The target is a DUF3253 domain-containing protein from Alphaproteobacteria, possibly one domain of a longer chain, and the binder is a nanobody.

Target sequence: MQKQSDNAVIDRTIMALLATLESGKSLDPTLVARQIAGPDEQKWRLVMKPIRARAIALAHDESLVILRKGKPADPDNFKGLYRLGPVE

Starting nanobody: QVQLVESGGGLVQAGGSLRLSCAASGRIRIGDAIGWFRQAPGKEREFVAAIMWIIDITYYADSVKGRFTISRDNAKNTVYLQMNSLKPEDTAVYYCAALRVRQGRPITTSLVDYWGQGTQVTVSS

Backbone model:
């Protein structure tokens, strides 16, 4: 069960990393996980599902765009690898 | 849906300091910024400073860097503009604004979704 304080950490991490992106780039959600949980894959991979859930919520809030193959995806209906982009 | 109320304007001598407040209410999105624009008589409204709502990333116009500091108090839903070393050319109506910063684009009035009603700052020589 994910606590609200965990959501706030994920949200801040996502938005901070998006703000540092170079023009035309997108954010790999595994970078968000490594920022939160460190470089050990056994640890950061455990936060990937919570990160996805927050990414969907932030997309609905129009705070970011979920990208699949470089294109905006429907936050309610996407599968597979995704990236995060700033809103234009 | 977002209401912004400015306060703290007034008359101050050149070289002085003034602190503006912007009380924000309503739904401010996680990716939004709150900031300040100003408009001198006969001039276009211009960007001054902004701070992201949930992270401590700040933006400043070149003309105010080193003199103005923007900050946020989340408990009070309030954004502050500390203005130091004020000059007569800082005289303007200062507007609080809710805006979305866009990557690769300058911060202009086109990015503003909500405005406050403004507070007058007058800097005498």
């Amino acid at each position: 069960m994910q606590k609200q304080s965990d959501n706030a950490v994920i949200d801040r991490t996502i938005m901070a990393l998006l703000a540092t992106l170079e023009s035309g780039k997108s954010l790999d959600p595994t970078l968000v996980a490594r920022q939160i949980a460190g470089p050990d894959e056994q640890k950061w991979r455990l936060v990937m599902k919570p990160i996805r859930a927050r990414a969907i919520a932030l997309a609905h809030d129009e705070s970011l765009v979920i990208l699949r193959k470089g294109k905006p995806a429907d936050p309610d209906n996407f599968k597979g690898l995704y990236r995060l982009g700033p809103v234009e | 849906q977002v209401q912004l109320v400015e306060s703290g304007g007034g008359l101050v001598q050149a070289g002085g300091s003034l602190r503006l407040s912007c009380a924000a209410s309503g739904r401010i999105r996680i990716g939004d910024a709150i900031g300040w624009f100003r408009q001198a008589p006969g001039k276009e409204r211009e960007f001054v400073a902004a701070i992201m709502w949930i992270i401590d990333i700040t933006y400043y116009a070149d003309s105010v860097k080193g003199r103005f500091t923007i900050s946020r108090d989340n408990a009070k839903n309030t954004v502050y503009l500390q203005m130091n070393s004020l000059k007569p050319e800082d005289t303007a109506v200062y507007y609080c604004a809710a805006l979305r910063v866009r990557q690769g684009r300058p911060i202009t009035t086109s990015l503003v979704d909500y405005w406050g009603q403004g507070t007058q700052v007058t800097v005498s020589s």

The site combines helical residues, including the target's Asp11, Arg12, Met15, Ala16, Ala19, Leu58 and Asp61, with loop residues such as Glu62, Ser63, Pro86, Val87 and Glu88. Numbering runs sequentially along each chain, with no antibody scheme. Every structure and binding change here is a model's prediction, not an observation. Each mutant is made from the running best, initially the starting nanobody, and compared with it.

What do Gly31Leu and Ile57Leu do together? In CDR1, Gly31 makes a backbone hydrogen bond to the target's Ser63, while Ile57 in CDR2 only grazes the target's Ala19.

Prediction: The mutant underperforms badly in silico and has no reliable pose. Leucine may crowd a spot that suits glycine, though either mutation could be responsible.

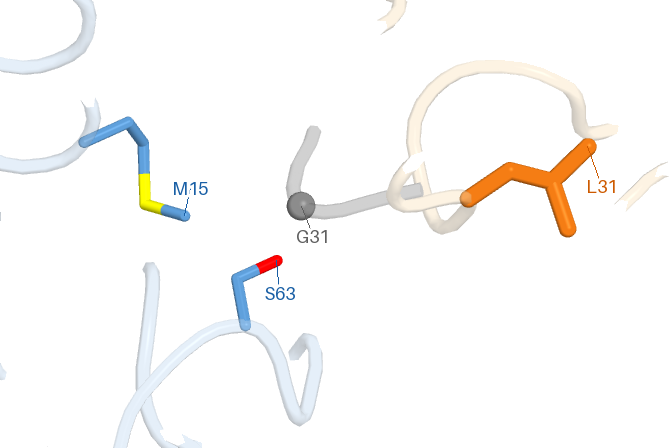
Gly31Leu overlaid on the earlier pose near Met15 and Ser63, with the old residue gray, the new one orange and target residues blue. Here and below, any dashes link polar atoms that lie close in one sampled model; the text counts only contacts that most of the models share.

How does CDR3 take Arg100Phe and Gln103Tyr? Arg100 hydrogen-bonds to the target's Glu62 backbone and lies against Val87. Gln103 bonds to the target's Leu21 backbone and touches Leu21 and Pro86.

Prediction: In silico, the pair underperforms by a wide margin, and its placement is uncertain. Phenylalanine cannot donate arginine's hydrogen bond, and either ring may fit poorly.

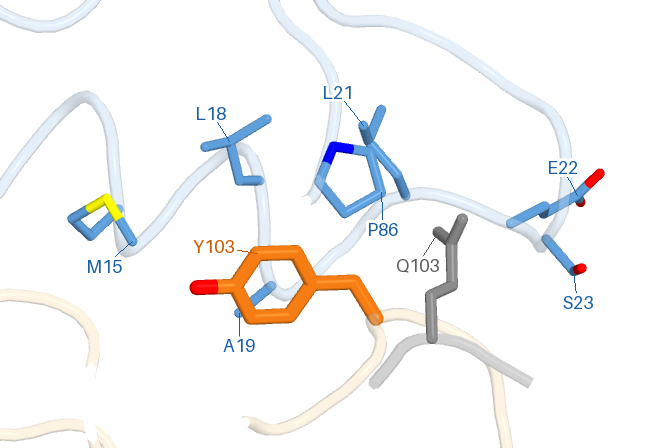
Gln103Tyr beside target residues including Ala19, Leu21 and Pro86.

What about Ile54Thr alone? This CDR2 isoleucine rests on the target's Asp11, Arg12 and Met15.

Prediction: Threonine underperforms in silico, leaving no dependable pose. It keeps isoleucine's branching but is smaller and polar, so the site probably favors a greasy surface against methionine and the stems of the charged residues.

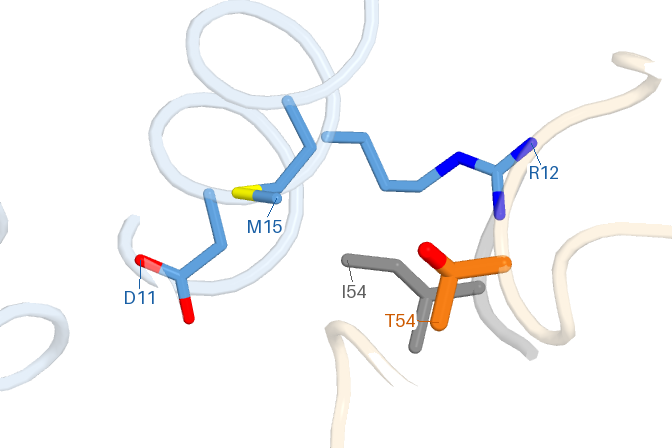
Ile54Thr with the target's Asp11, Arg12 and Met15.

What happens with Arg29Tyr, Gly31Asn and Ile57Trp? Arg29, in CDR1, leans on the target's Asp61 and forms a salt bridge with Glu62. Gly31 bonds to the target's Ser63, and Ile57 skims Ala19.

Prediction: This combination underperforms severely in silico, and the model cannot place it with confidence. Lost charge beside an acidic patch and added bulk are both plausible causes.

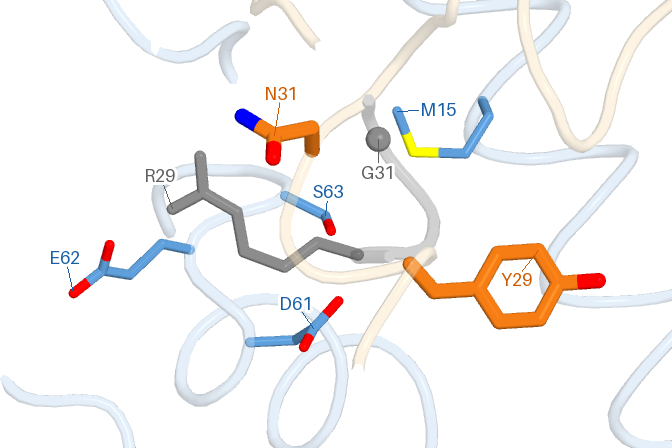
Arg29Tyr and Gly31Asn overlaid on the earlier pose, near the target's Met15, Asp61, Glu62 and Ser63.

How do Gly31Thr and Arg100Leu fare? The original residues hydrogen-bond to the target's Ser63 and Glu62 respectively, and Arg100 also touches Val87.

Prediction: They heavily underperform the running best in silico, with no trustworthy pose. Leucine offers greasy surface but no side-chain hydrogen bond, and threonine may restrict a backbone shape that glycine allows.

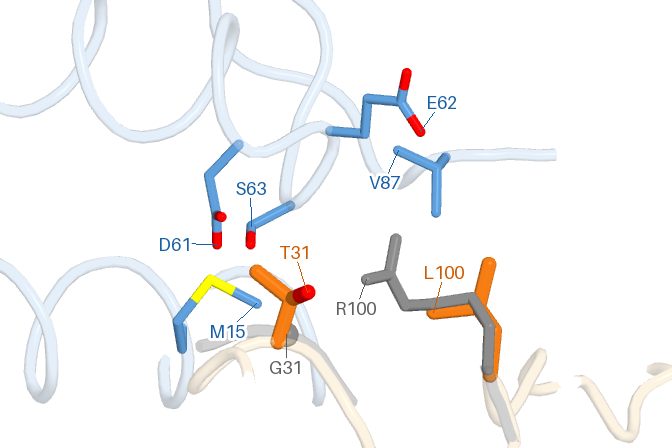
Gly31Thr and Arg100Leu overlaid on the earlier pose, near target residues including Glu62, Ser63 and Val87.

What comes of Val101Ala and Gln103Pro in CDR3? Val101 has no lasting target contact, while Gln103 bonds to the target's Leu21 backbone and touches Leu21 and Pro86.

Prediction: The mutant outperforms in silico and becomes the running best. Pro103 nestles against the target's Ala19, Leu21 and Pro86, while Ala101 stays clear. The hydrogen bonds from positions 103 and 100 both disappear. Proline may compensate by stiffening the loop, though alanine could also contribute.

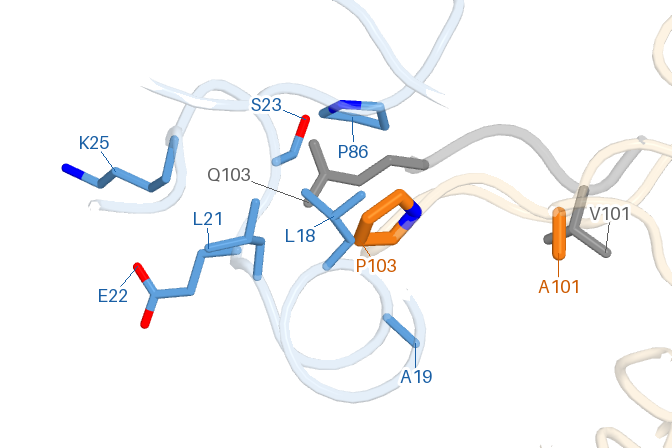
Gln103Pro and Val101Ala, with target residues including Ala19, Leu21 and Pro86.

What does Ile57Val do by itself? Ile57 now brushes the target's Ala16 and Ala19.

Prediction: Valine outperforms isoleucine in silico and is carried forward. It settles against Ala19, suggesting that a compact, nonpolar side chain sits more comfortably on this part of the helix.

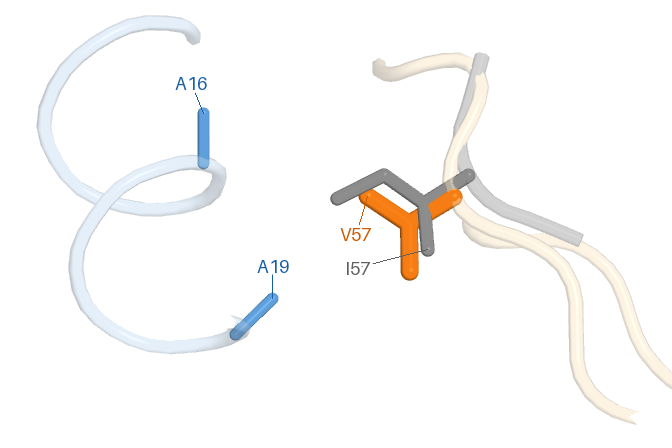
Ile57Val beside the target's Ala16 and Ala19.

What if Ile30Asp joins Ile55Trp? Ile30, in CDR1, contacts the target's Asp11 and Leu58 and makes a backbone hydrogen bond to Asp61. Ile55, in CDR2, covers the target's Arg12, Met15 and Ala16.

Prediction: The result underperforms drastically in silico, without a credible pose. Aspartate brings negative charge toward acidic neighbors, and tryptophan may be too large to lie against the helix.

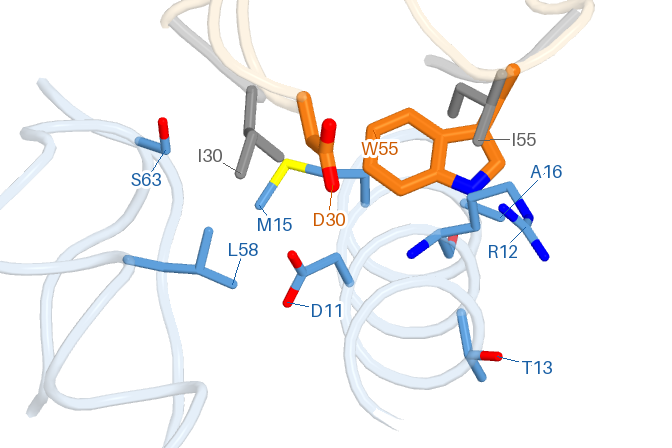
Ile55Trp and Ile30Asp overlaid on the earlier pose, with target residues including Asp11, Arg12, Met15 and Leu58.

What is the effect of Arg27Lys with Leu99Met? Arg27, in CDR1, forms a salt bridge with the target's Asp61, and Leu99, in CDR3, makes no persistent target contact.

Prediction: This pair outperforms in silico, so both mutations stay. Lys27 keeps the positive charge but only grazes Asp61, and Met99 remains off the target. The contacts do not explain the gain, although the salt bridge appears dispensable.

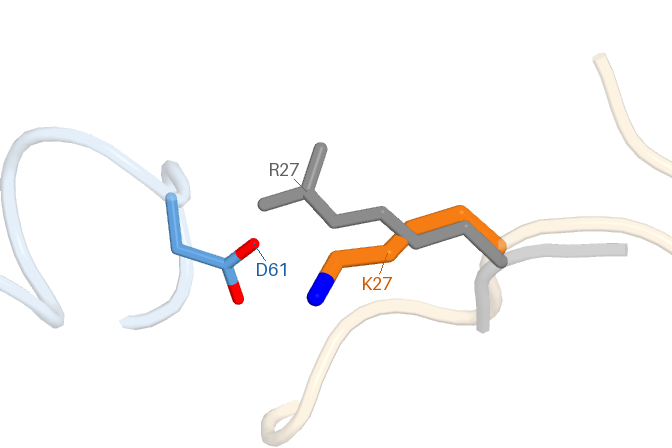
Arg27Lys next to the target's Asp61.

How about Ile34Met in CDR1 and Asp113Gly in CDR3? Neither original residue touches the target consistently.

Prediction: The mutant roughly matches the running best in silico and is not kept. Both new residues also stay away from the target, which fits the lack of change.

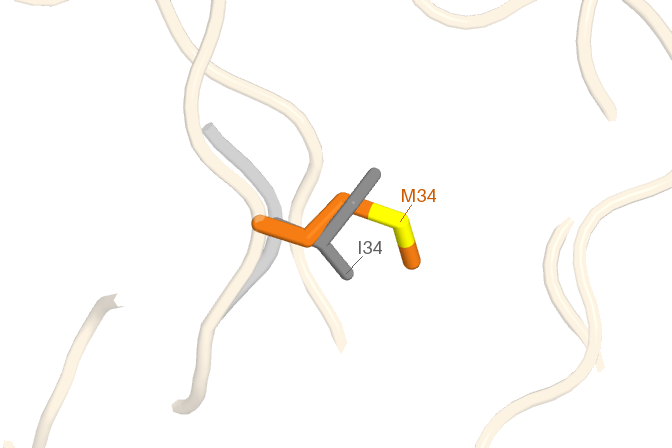
Ile34Met, with no target residue close enough to draw.

Where do Arg29Tyr and Ile30Val lead? Arg29 lies against the target's Asp61 and Glu62, forming a salt bridge with the latter. Ile30 now contacts the target's Asp11, Met15 and Leu58, with backbone hydrogen bonds to Asp61 and Ser63.

Prediction: They underperform sharply in silico, and no convincing pose emerges. Valine's trim looks mild, but it comes with the loss of arginine's charge, so the blame cannot be divided.

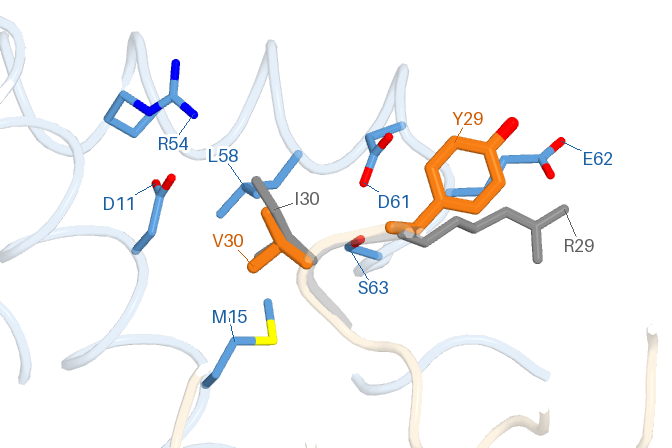
Ile30Val and Arg29Tyr overlaid on the earlier pose, with target residues including Leu58, Asp61 and Glu62.

What follows from Ile30Phe, Val57Ser and Pro103Thr? Ile30 sits against the target's Asp11, Met15 and Leu58 and bonds to Asp61 and Ser63. Val57 lightly touches the target's Ala19, while Pro103 meets Ala19, Leu21 and Pro86.

Prediction: In silico, the trio greatly underperforms, and its pose is unresolved. Phenylalanine may overfill isoleucine's place, while serine and threonine bring hydroxyls to a nonpolar surface.

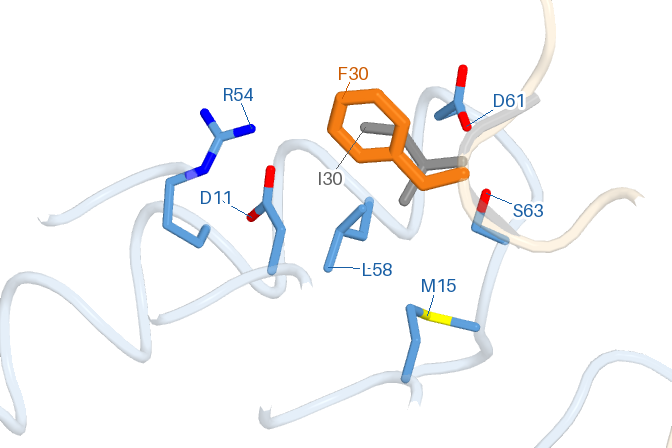
Ile30Phe among target residues including Asp11, Met15, Leu58 and Asp61.

What do Trp53Arg, Arg105Ile and Asp113Gly add up to? In CDR3, Arg105 just reaches the target's Ser23 and Glu88. Neither Asp113 nor CDR2's Trp53 has a stable target contact.

Prediction: The combination outperforms in silico and takes over as the running best. None of the new residues steadily touches the target. Elsewhere, Ile30 gains packing against the target's Asp61, and Pro103 loses touch with Leu21 and Pro86. The effect may be indirect, through loop shape or charge, and no single mutation can be credited.

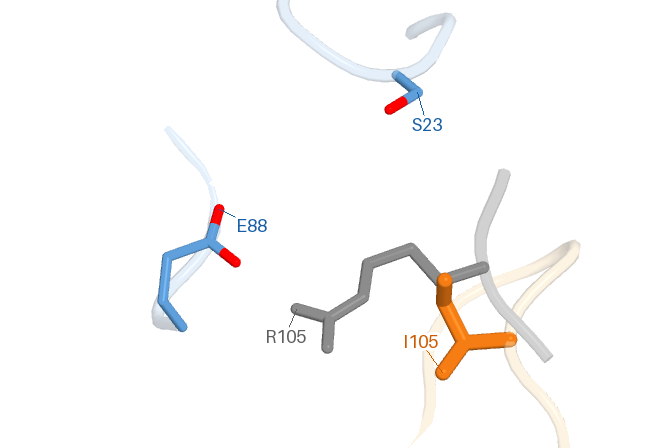
Arg105Ile near the target's Ser23 and Glu88.

How does the nanobody respond to Ile30Gly and Pro103Tyr? Ile30 presses on the target's Leu58 and Asp61, its backbone bonding to Asp61 and Ser63. Pro103 rests on the target's Ala19.

Prediction: It underperforms by a long way in silico and lacks a settled pose. Glycine removes the packing side chain, tyrosine adds bulk, and both probably loosen their loops.

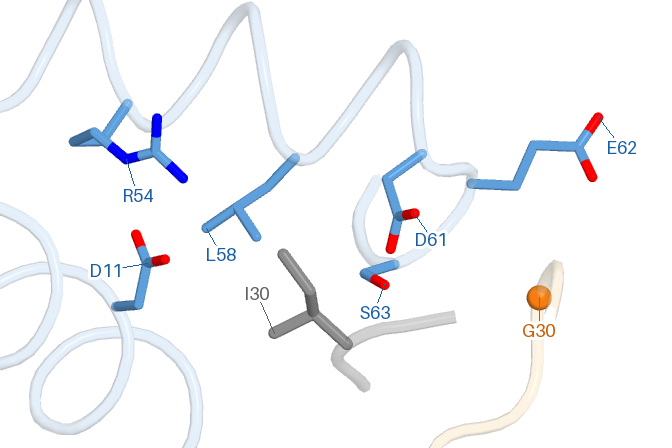
Ile30Gly overlaid on the earlier pose, near target residues including Leu58, Asp61 and Ser63.

What does Ile55Glu change? Ile55 lies across the target's Arg12, Met15 and Ala16.

Prediction: This lone mutation makes the design underperform steeply in silico. Glu55 keeps only the Met15 contact and forms no salt bridge with Arg12. Elsewhere, the binder's Arg102 gains a hydrogen bond to the target's Val87 backbone, and Arg29 stops packing against Asp61. The helix seems to want nonpolar cover here, despite the nearby positive charge.

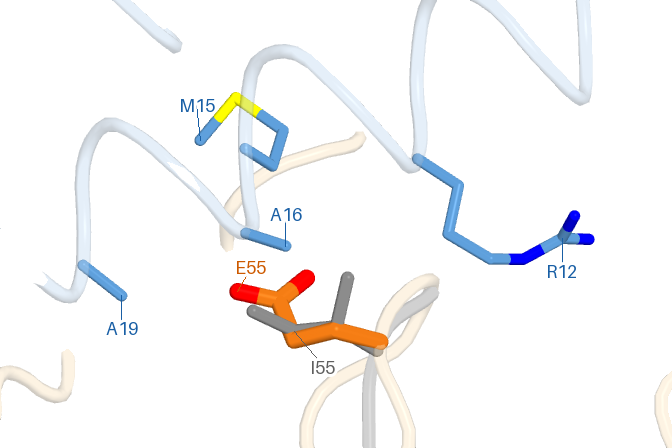
Ile55Glu with the target's Arg12, Met15, Ala16 and Ala19.

What about Lys27Arg, Ile30Ala and Pro103Leu? Lys27 skims the target's Asp61, and Pro103 sits on Ala19. Ile30 contacts the target's Leu58 and Asp61 and bonds to Asp61 and Ser63.

Prediction: The mutant strongly underperforms in silico. Arg27 does not recover its salt bridge, and Leu103 merely brushes the target's Ala19 and Leu21. Ala30 keeps only the backbone bond to Asp61. Lost packing is a likely cause, though the mutations are not tested separately.

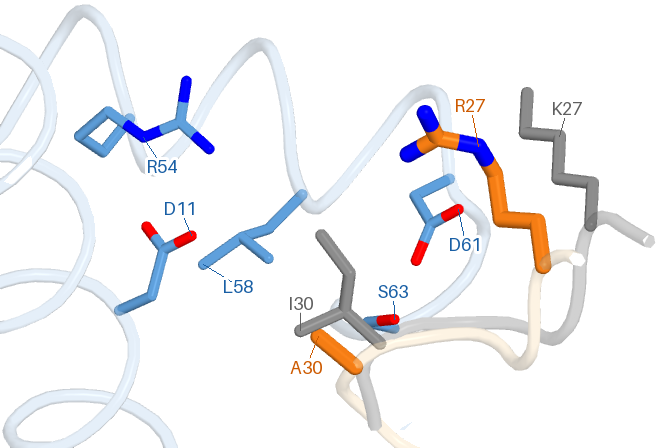
Ile30Ala and Lys27Arg, with target residues including Leu58, Asp61 and Ser63.

The overall best carries Arg27Lys, Trp53Arg, Ile57Val, Leu99Met, Val101Ala, Gln103Pro, Arg105Ile and Asp113Gly. It far outperforms the starting nanobody in silico, with a confidently predicted interface.

Final nanobody: QVQLVESGGGLVQAGGSLRLSCAASGKIRIGDAIGWFRQAPGKEREFVAAIMRIIDVTYYADSVKGRFTISRDNAKNTVYLQMNSLKPEDTAVYYCAAMRARPGIPITTSLVGYWGQGTQVTVSS

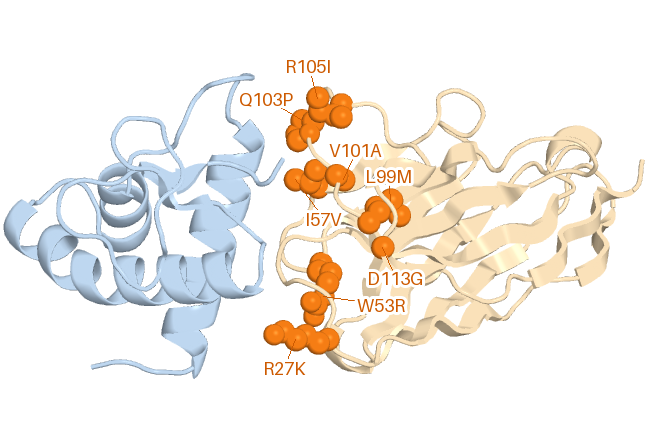
The whole final complex, with the target pale blue, the binder pale orange and side chains that differ from the start as orange spheres.

So what does this target want? Most clearly, the predictions favor nonpolar cover on its Asp11 to Ala19 helix. The binder's Ile54 and Ile55 supply it around Arg12 and Met15, and single swaps to threonine at 54 or glutamate at 55 hurt. Near the target's Ala19, they favor compact residues: valine at 57 and, less certainly, proline at 103.

Along the target's Leu58 to Ser63 stretch, they favor Arg29 beside the acidic residues, Ile30 for packing and backbone bonds, and Gly31 for its backbone bond to Ser63. From CDR3, Arg100 again bonds to the target's Glu62 backbone and touches Val87, while Arg102 rests on Pro86. Every mutant altering 29, 30, 31 or 100 fares much worse, though always with other mutations present.

The predictions argue against putting large rings or acids into these contacts, or trimming the isoleucines. They leave more room for change at the edge of the interface and in loop positions that do not touch the target.